A minibinder against a cytochrome P450 from Aphanomyces euteiches

A tryptophan, with its broad indole ring, stood out from a loop at the site we will be looking at. It belonged to a cytochrome P450 from Aphanomyces euteiches, possibly just one domain of it, and facing it was a helical minibinder of 63 residues. Every structure and binding effect here was computed, and none was measured at the bench.

The target sequence was: MVSIQTILLGAFALAQTVSAATCNFREGDVIALKADTGSYATRCRNCVHGSLPDSVNFQGPINSGTPYSYWTIVDAGDGKIALKGDLGYYLSQCNNCAYGASYPDQAFVHVADWKSAPWAQWTCEQADNGKIALKADSGKYLARCSGCVRSGPADVAFVHAAYWKDSPWAQFDVEYRDSTNQTTAAPATANN

The binder started as: MFMKMYELLGIWKKMSKKELLEILKGFKEYKKKNTDTKNPETKYIDQAMQVLEAHLRYKYGVV

This is the structural model for those sequences.
């Protein structure tokens, strides 16, 4: 018979594996954003044609060899955050930056200085089921958008969702980077 | 009224590094003199400057 202490520790460990994400980020936190499909918001070089070089698509699995799937939290003040990509540029709404896109506002990783760029500053909101939503300065939300680019990946991040409620594609799980993870780094690819 | 960013990119892809650096210099001078971020023209120029900077970084490695 397992002890009460063993049962409680087991239940606690199971709860931790399903723990809710919160918007209580700290400066320098390194996170991944897991979309409703189980894939991660990722800087994708040259993936959306006729556009900026670094769009955001959805890839996985992630590990220490996939730095392009991680975002460093910057406290932007006024209850906002900026998300710094692996090359030091910020996740941003870009208006009319891709020819033939289904919506005008798409996510790119091109801004060098978030301080002068409201479109690189995000309000984090608590969503359903322990997930978060990220609201841009336009009042619309970062979201996975399927089939929304003329020439590129099937799933690309846009800023088109009017609200996260009842919109699973605008809600993300947060996973913190484990600094103790070890992996053999894959060679650099043309797309990252 | 304003050109879309993908239209600017189409034009900029056909221009020399020297020409693009002169355009960037002009954007920076405009931004120094026009600091009201709520003005639509100032916002547009700031966004266009950031798009041009990204293009130059990708194509030439400039900052």
């Amino acid at each position: 018979m397992v002890s009460i202490q063993t049962i409680l520790l087991g239940a606690f460990a199971l709860a931790q594996t399903v723990s809710a994400a919160t918007c209580n980020f700290r400066e320098g936190d390194v996170i991944a954003l897991k979309a409703d499909t189980g894939s991660y918001a990722t800087r994708c070089r040259n993936c959306v044609h006729g556009s900026l070089p670094d769009s955001v698509n959805f890839q996985g699995p992630i590990n220490s060899g996939t730095p392009y799937s991680y975002w460093t939290i910057v406290d932007a003040g006024d209850g906002k955050i900026a998300l710094k990509g692996d090359l030091g540029y910020y996740l941003s709404q870009c208006n009319n930056c891709a020819y033939g896109a289904s919506y005008p506002d798409q996510a790119f990783v091109h801004v060098a200085d978030w301080k002068s760029a409201p479109w690189a500053q995000w309000t984090c909101e608590q969503a359903d089921n322990g997930k978060i939503a990220l609201k841009a300065d336009s009042g619309k939300y970062l979201a996975r958008c399927s089939g929304c680019v003329r020439s590129g990946p099937a799933d690309v991040a846009f800023v088109h969702a009017a609200y996260w409620k009842d919109s699973p594609w605008a809600q993300f799980d947060v996973e913190y980077r484990d600094s103790t993870n070890q992996t053999t780094a894959a060679p650099a690819t043309a797309n990252n | 009224m304003f050109m879309k960013m993908y239209e600017l990119l189409g034009i900029w892809k056909k221009m020399s590094k020297k020409e693009l650096l002169e355009i960037l210099k002009g954007f920076k001078e405009y931004k120094k003199k026009n600091t009201d971020t709520k003005n639509p023209e100032t916002k547009y120029i700031d966004q266009a400057m950031q798009v041009l900077e990204a293009h130059l970084r990708y194509k030439y490695g400039v900052v």

That tryptophan was the target's Trp119, and the binder's third helix lay against it through Lys43, Asp46, Gln47 and Gln50. Farther along, binder Arg57 and Tyr58 reached the target's strands, while the first helix met the loops around target Leu52 and Asn96. Each mutant was made from the best design so far, which I will call the parent.

With R57E in place, predicted binding was far weaker than for the parent. The arginine had rested on target Tyr89 and hydrogen-bonded to both that residue and the backbone of His110. Glutamate formed a salt bridge with target Arg45 instead, apparently a poor trade for a long hydrogen-bond donor.

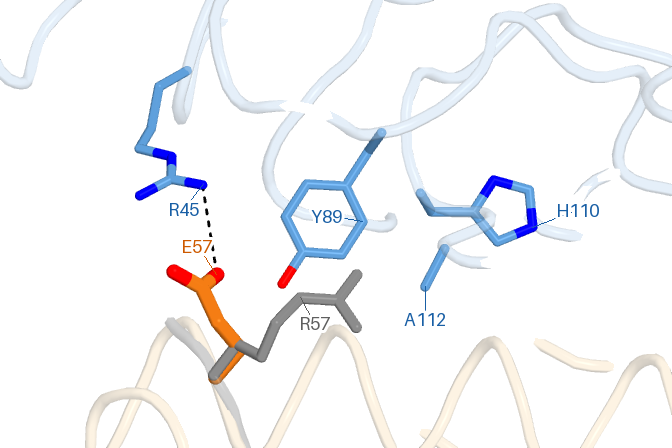
R57E near target Arg45, Tyr89 and His110, with the old side chain gray, the new one orange and target residues blue. Here and below, any dashes link polar atoms that lie close in one sampled model; the text goes by what most predictions agree on, which may be fewer bonds.

Y6E/L9R/R57F was probably a far worse binder, and no reliable pose emerged. It put charges where the first helix's Tyr6 had covered target Asn96 through Tyr99 and Leu9 had met Ser51 and Leu52. It also removed Arg57, so the blame could not be divided.

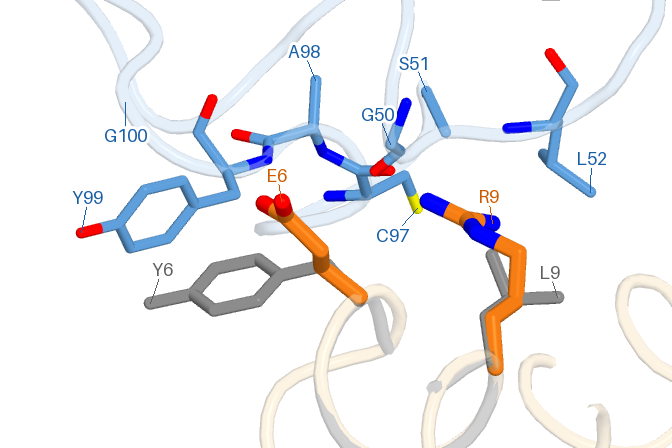
Y6E and L9R laid onto the earlier pose, near target Ser51, Leu52, Ala98 and Tyr99.

If tested, K4M/Y6F/A54P would be expected to fall far behind the parent. Binder Lys4 had leaned on target Asn96, and Ala54 had just brushed Leu52, Pro53 and His110. Proline might have distorted the third helix, but without a dependable pose that remained a guess.

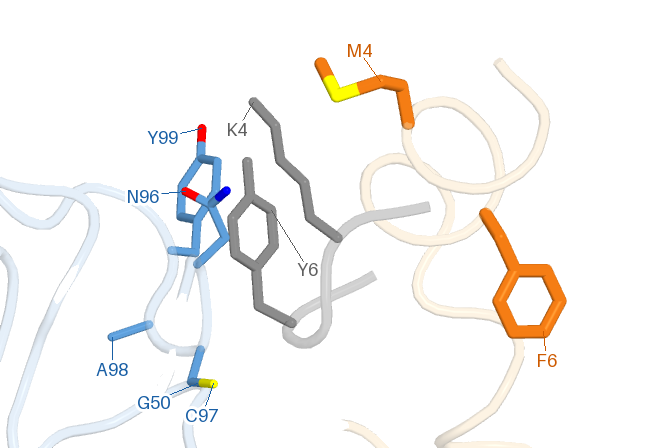
Y6F and K4M laid onto the earlier pose, near target Asn96, Cys97, Ala98 and Tyr99.

The mutant Y6F/K43W/V51I was classed as sharply reducing predicted affinity. It removed the Tyr6 hydroxyl and added bulk against target Trp119 and Leu52. Crowding was plausible, though again the binder could not be placed with confidence.

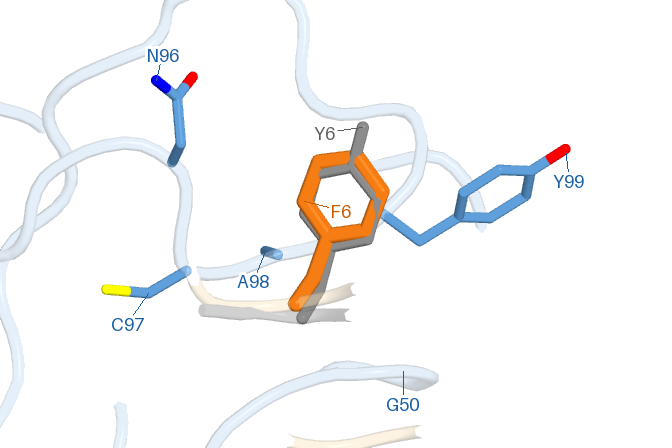
Y6F beside target Asn96, Cys97, Ala98 and Tyr99.

Once Y6A was introduced, the modelled interaction weakened. Alanine kept the backbone hydrogen bond to target Asn96 and still touched Cys97, Ala98 and Tyr99, but no longer packed against Asn96. The ring presumably covered this loop more fully than a methyl could.

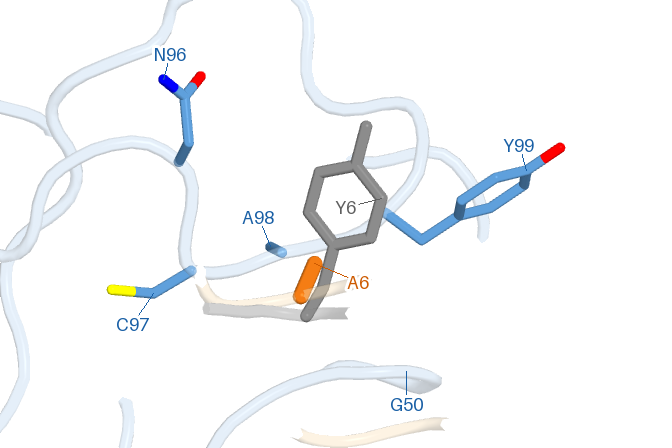
Y6A beside target Asn96, Cys97, Ala98 and Tyr99.

With D46H in place, predicted binding was stronger than for the parent. Both side chains lay against target Trp119, but an imidazole probably suited the indole better than a carboxylate, which is costly to shield from water. Thr37, in a binder loop, now reached Trp119 too. This mutant became the parent.

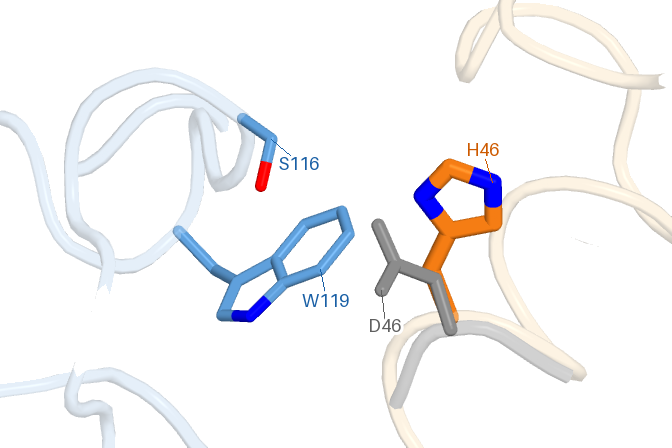
D46H near target Ser116 and Trp119.

L9F was probably a worse binder. Phenylalanine met target Ser51 and Leu52 just as leucine had, while binder Tyr58 lost its packing against Asn46. The larger ring may have nudged the binder out of position.

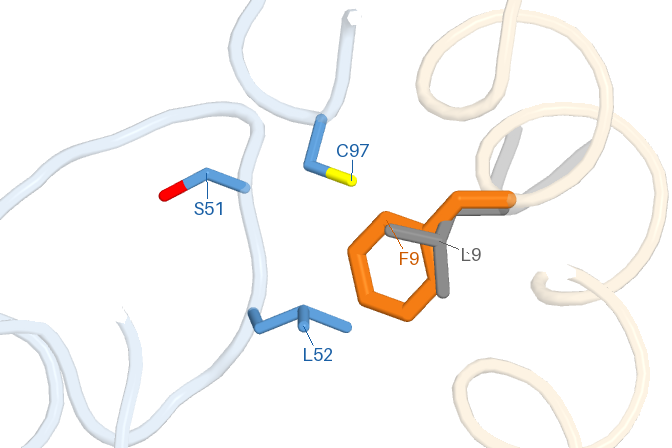
L9F near target Ser51, Leu52 and Cys97.

In a test, Y6F/Q47L/Q50Y should trail the parent by a long way, according to the prediction, which gave no trustworthy pose. Both glutamines had lain on target Trp119, and Gln50 had also hydrogen-bonded to it and touched Val111. Losing that arrangement could have mattered, but so could Y6F, which was never tried alone.

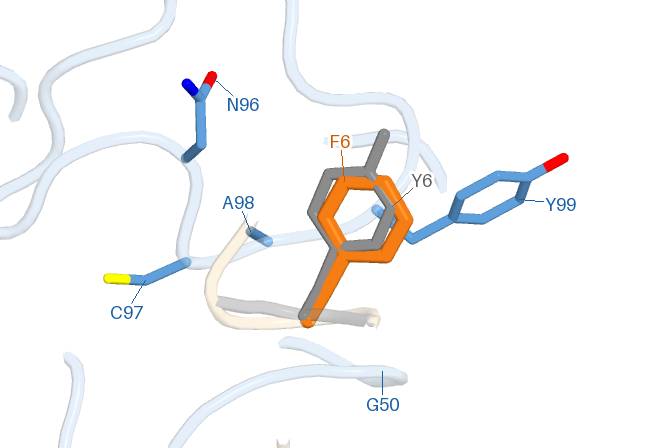
Y6F laid onto the earlier pose, near target Asn96, Cys97, Ala98 and Tyr99.

The mutant V51A was classed as neutral for predicted affinity. Valine had packed against target Leu52, whereas alanine only grazed Leu52 and His110, so that packing seemed to be worth little. The parent stayed as it was.

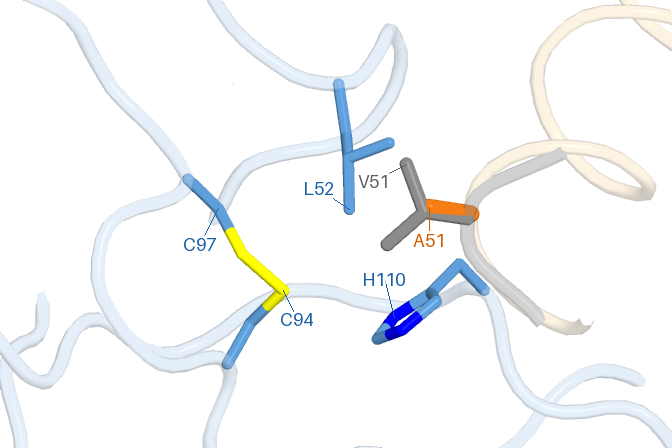
V51A near target Leu52, Cys97 and His110.

Once L9Y/Q47Y/R57F was introduced, the modelled interaction weakened greatly, and no convincing pose was found. Rings replaced the binder side chains facing target Leu52, Trp119 and Tyr89. Phenylalanine could not supply arginine's hydrogen bond to the His110 backbone, although any of the swaps might have contributed.

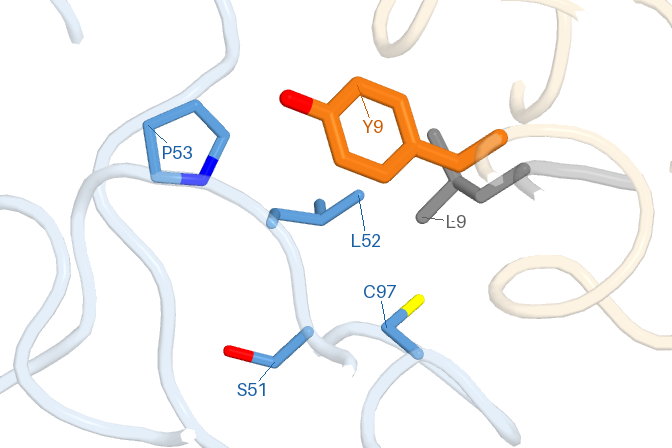
L9Y near target Ser51, Leu52, Pro53 and Cys97.

With K4H/L9F/R57Y in place, predicted binding fell far below the parent's. His4 still touched target Asn96, Phe9 shifted from Ser51 toward Pro53, and Tyr57 lay on Tyr89 without bonding to His110. Binder Tyr6 lost its packing on Asn96, and Tyr58 left Asn46 for Tyr89, suggesting that both ends of the interface had been disturbed.

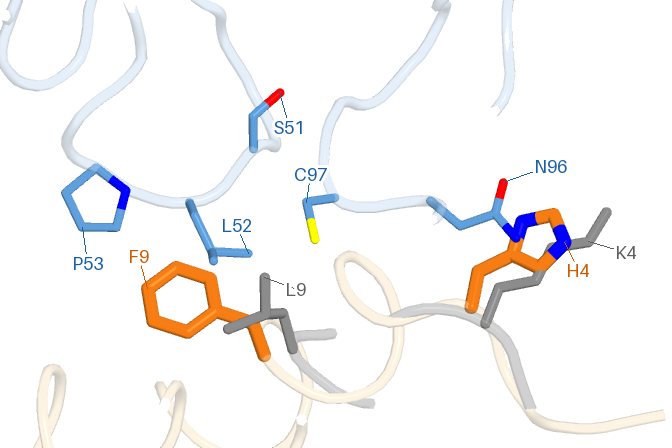
L9F and K4H near target Ser51, Leu52, Pro53 and Asn96.

Y58D was probably a neutral change. The tyrosine had lain across target Arg45, Asn46 and Pro53, with a hydrogen bond to Asn46. Aspartate kept the Pro53 contact and made a salt bridge with Arg45, which seemed to repay what was lost. The swap was not kept at this point.

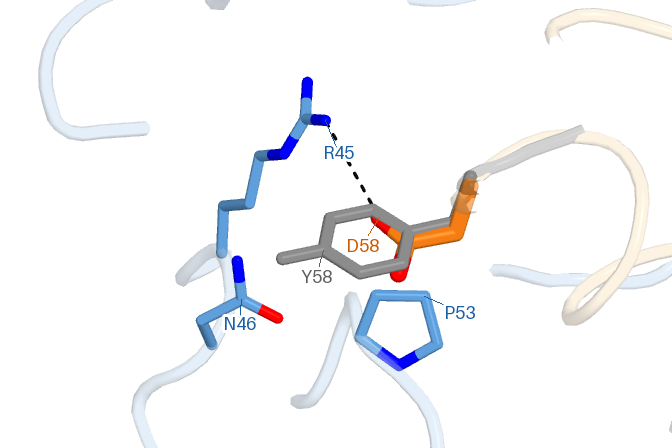
Y58D beside target Arg45, Asn46 and Pro53.

If tested, D36N/M49L/Y58D would be expected to come out level with the parent. Asp58 again paired with target Arg45, while binder positions 36 and 49 made no lasting contact with the target before or after. The parent stood.

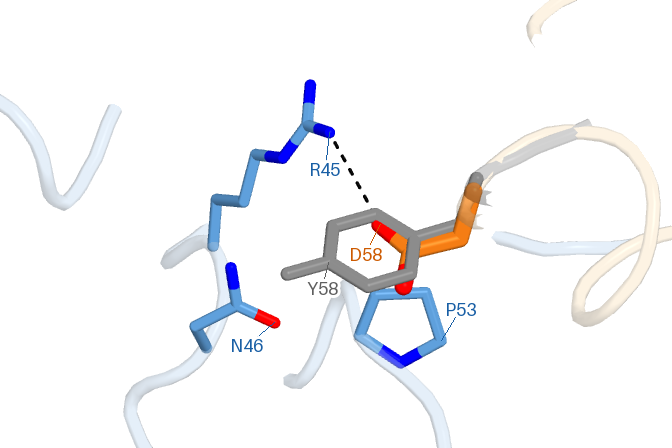
Y58D, from the combined mutant, beside target Arg45, Asn46 and Pro53.

The mutant K4D/K43R/R57K was classed as greatly lowering predicted affinity. Asp4 gained a hydrogen bond to target Asn96, Arg43 kept the Trp119 packing and Asp137 salt bridge that lysine made in this parent, and binder Ala54 settled against His110. But Lys57, though still on Tyr89, missed the His110 backbone, and binder Tyr6 and Tyr58 lost packing on Asn96 and Asn46, respectively. Positive charge at 57 may not have been enough, though that swap was not isolated.

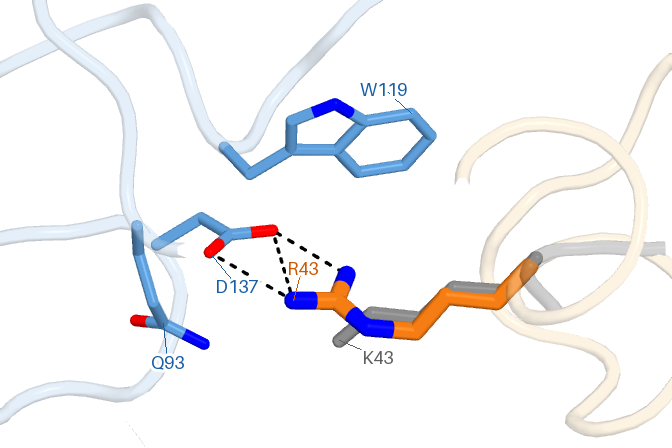
K43R near target Gln93, Trp119 and Asp137.

Once K43R/V51A/Y58D was introduced, the modelled interaction strengthened, giving a new parent that also carried D46H. Arg43 met target Trp119 and Asp137, Ala51 skimmed Leu52 and His110, and Asp58 paired with Arg45. Arginine's flat guanidinium might have suited the indole and carboxylate better than lysine's amine. V51A and Y58D had each been neutral alone, but K43R was never tried singly, so the credit belonged to the combination.

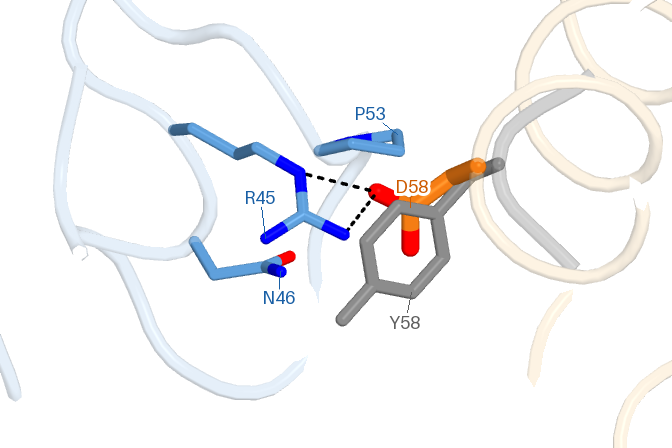
Y58D near target Arg45, Asn46 and Pro53.

With A51P/A54V/R57Q in place, predicted binding was weaker than for the new parent. Pro51 packed against target Leu52 and Val54 against Tyr89 and His110, but Gln57 scarcely reached Tyr89 and made none of arginine's hydrogen bonds. Binder Leu9 also let go of Ser51, and Asp58 of Pro53. The new packing apparently did not cover those losses, and proline may have strained the helix.

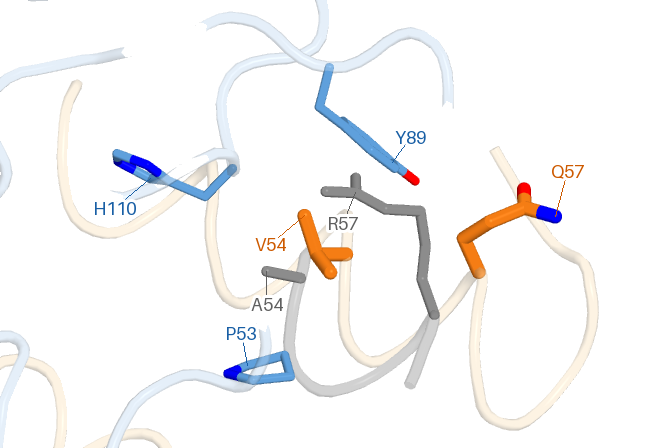
A54V and R57Q near target Pro53, Tyr89 and His110.

G26A was probably neutral for binding and was not carried forward. Alanine generally favors a helix more than glycine does, but this position in the binder's second helix had no steady contact with the target either way.

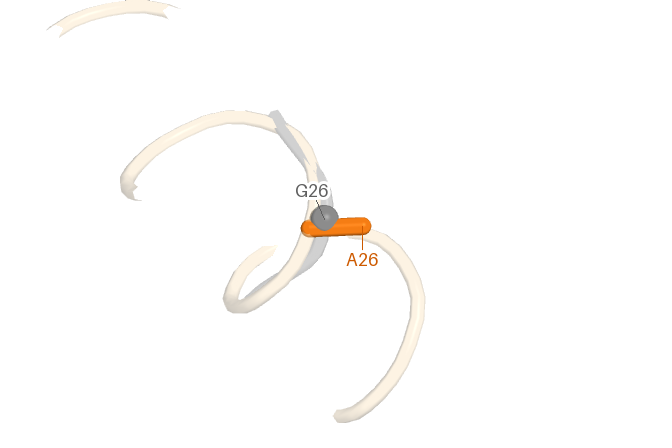
G26A, with no target residue close enough to be drawn.

The best design overall therefore carried K43R/D46H/V51A/Y58D. It was predicted to bind far better than the starting design, with a confidently modelled interface.

Its sequence was: MFMKMYELLGIWKKMSKKELLEILKGFKEYKKKNTDTKNPETRYIHQAMQALEAHLRDKYGVV

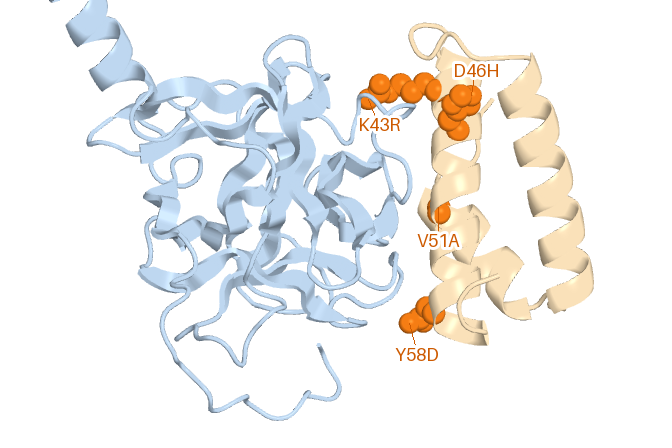
The whole final complex, with the target pale blue, the binder pale orange and side chains that differ from the start as orange spheres.

So what did this target want? Around its Trp119, the predictions favored histidine over aspartate at binder position 46, with a long cation at 43 that also reached Asp137. Thr37, Gln47 and the hydrogen-bonding Gln50 completed that patch, and binder Lys31 met target Asp113 and Ser116, though none of these was varied alone. At 57 they favored arginine, bridging target Tyr89 and the His110 backbone, and every mutant that replaced it fared worse. In the first helix they preferred tyrosine to alanine at 6 and leucine to phenylalanine at 9, alongside backbone hydrogen bonds from Met5 and Tyr6 to target Asn96. There was more freedom at 51, which took valine or alanine, and at 58, where either a ring or an acid suited target Arg45. The things to avoid, by these predictions, were giving up Arg57, putting a ring at 9 and, less certainly, adding several bulky side chains at once or placing proline in the third helix.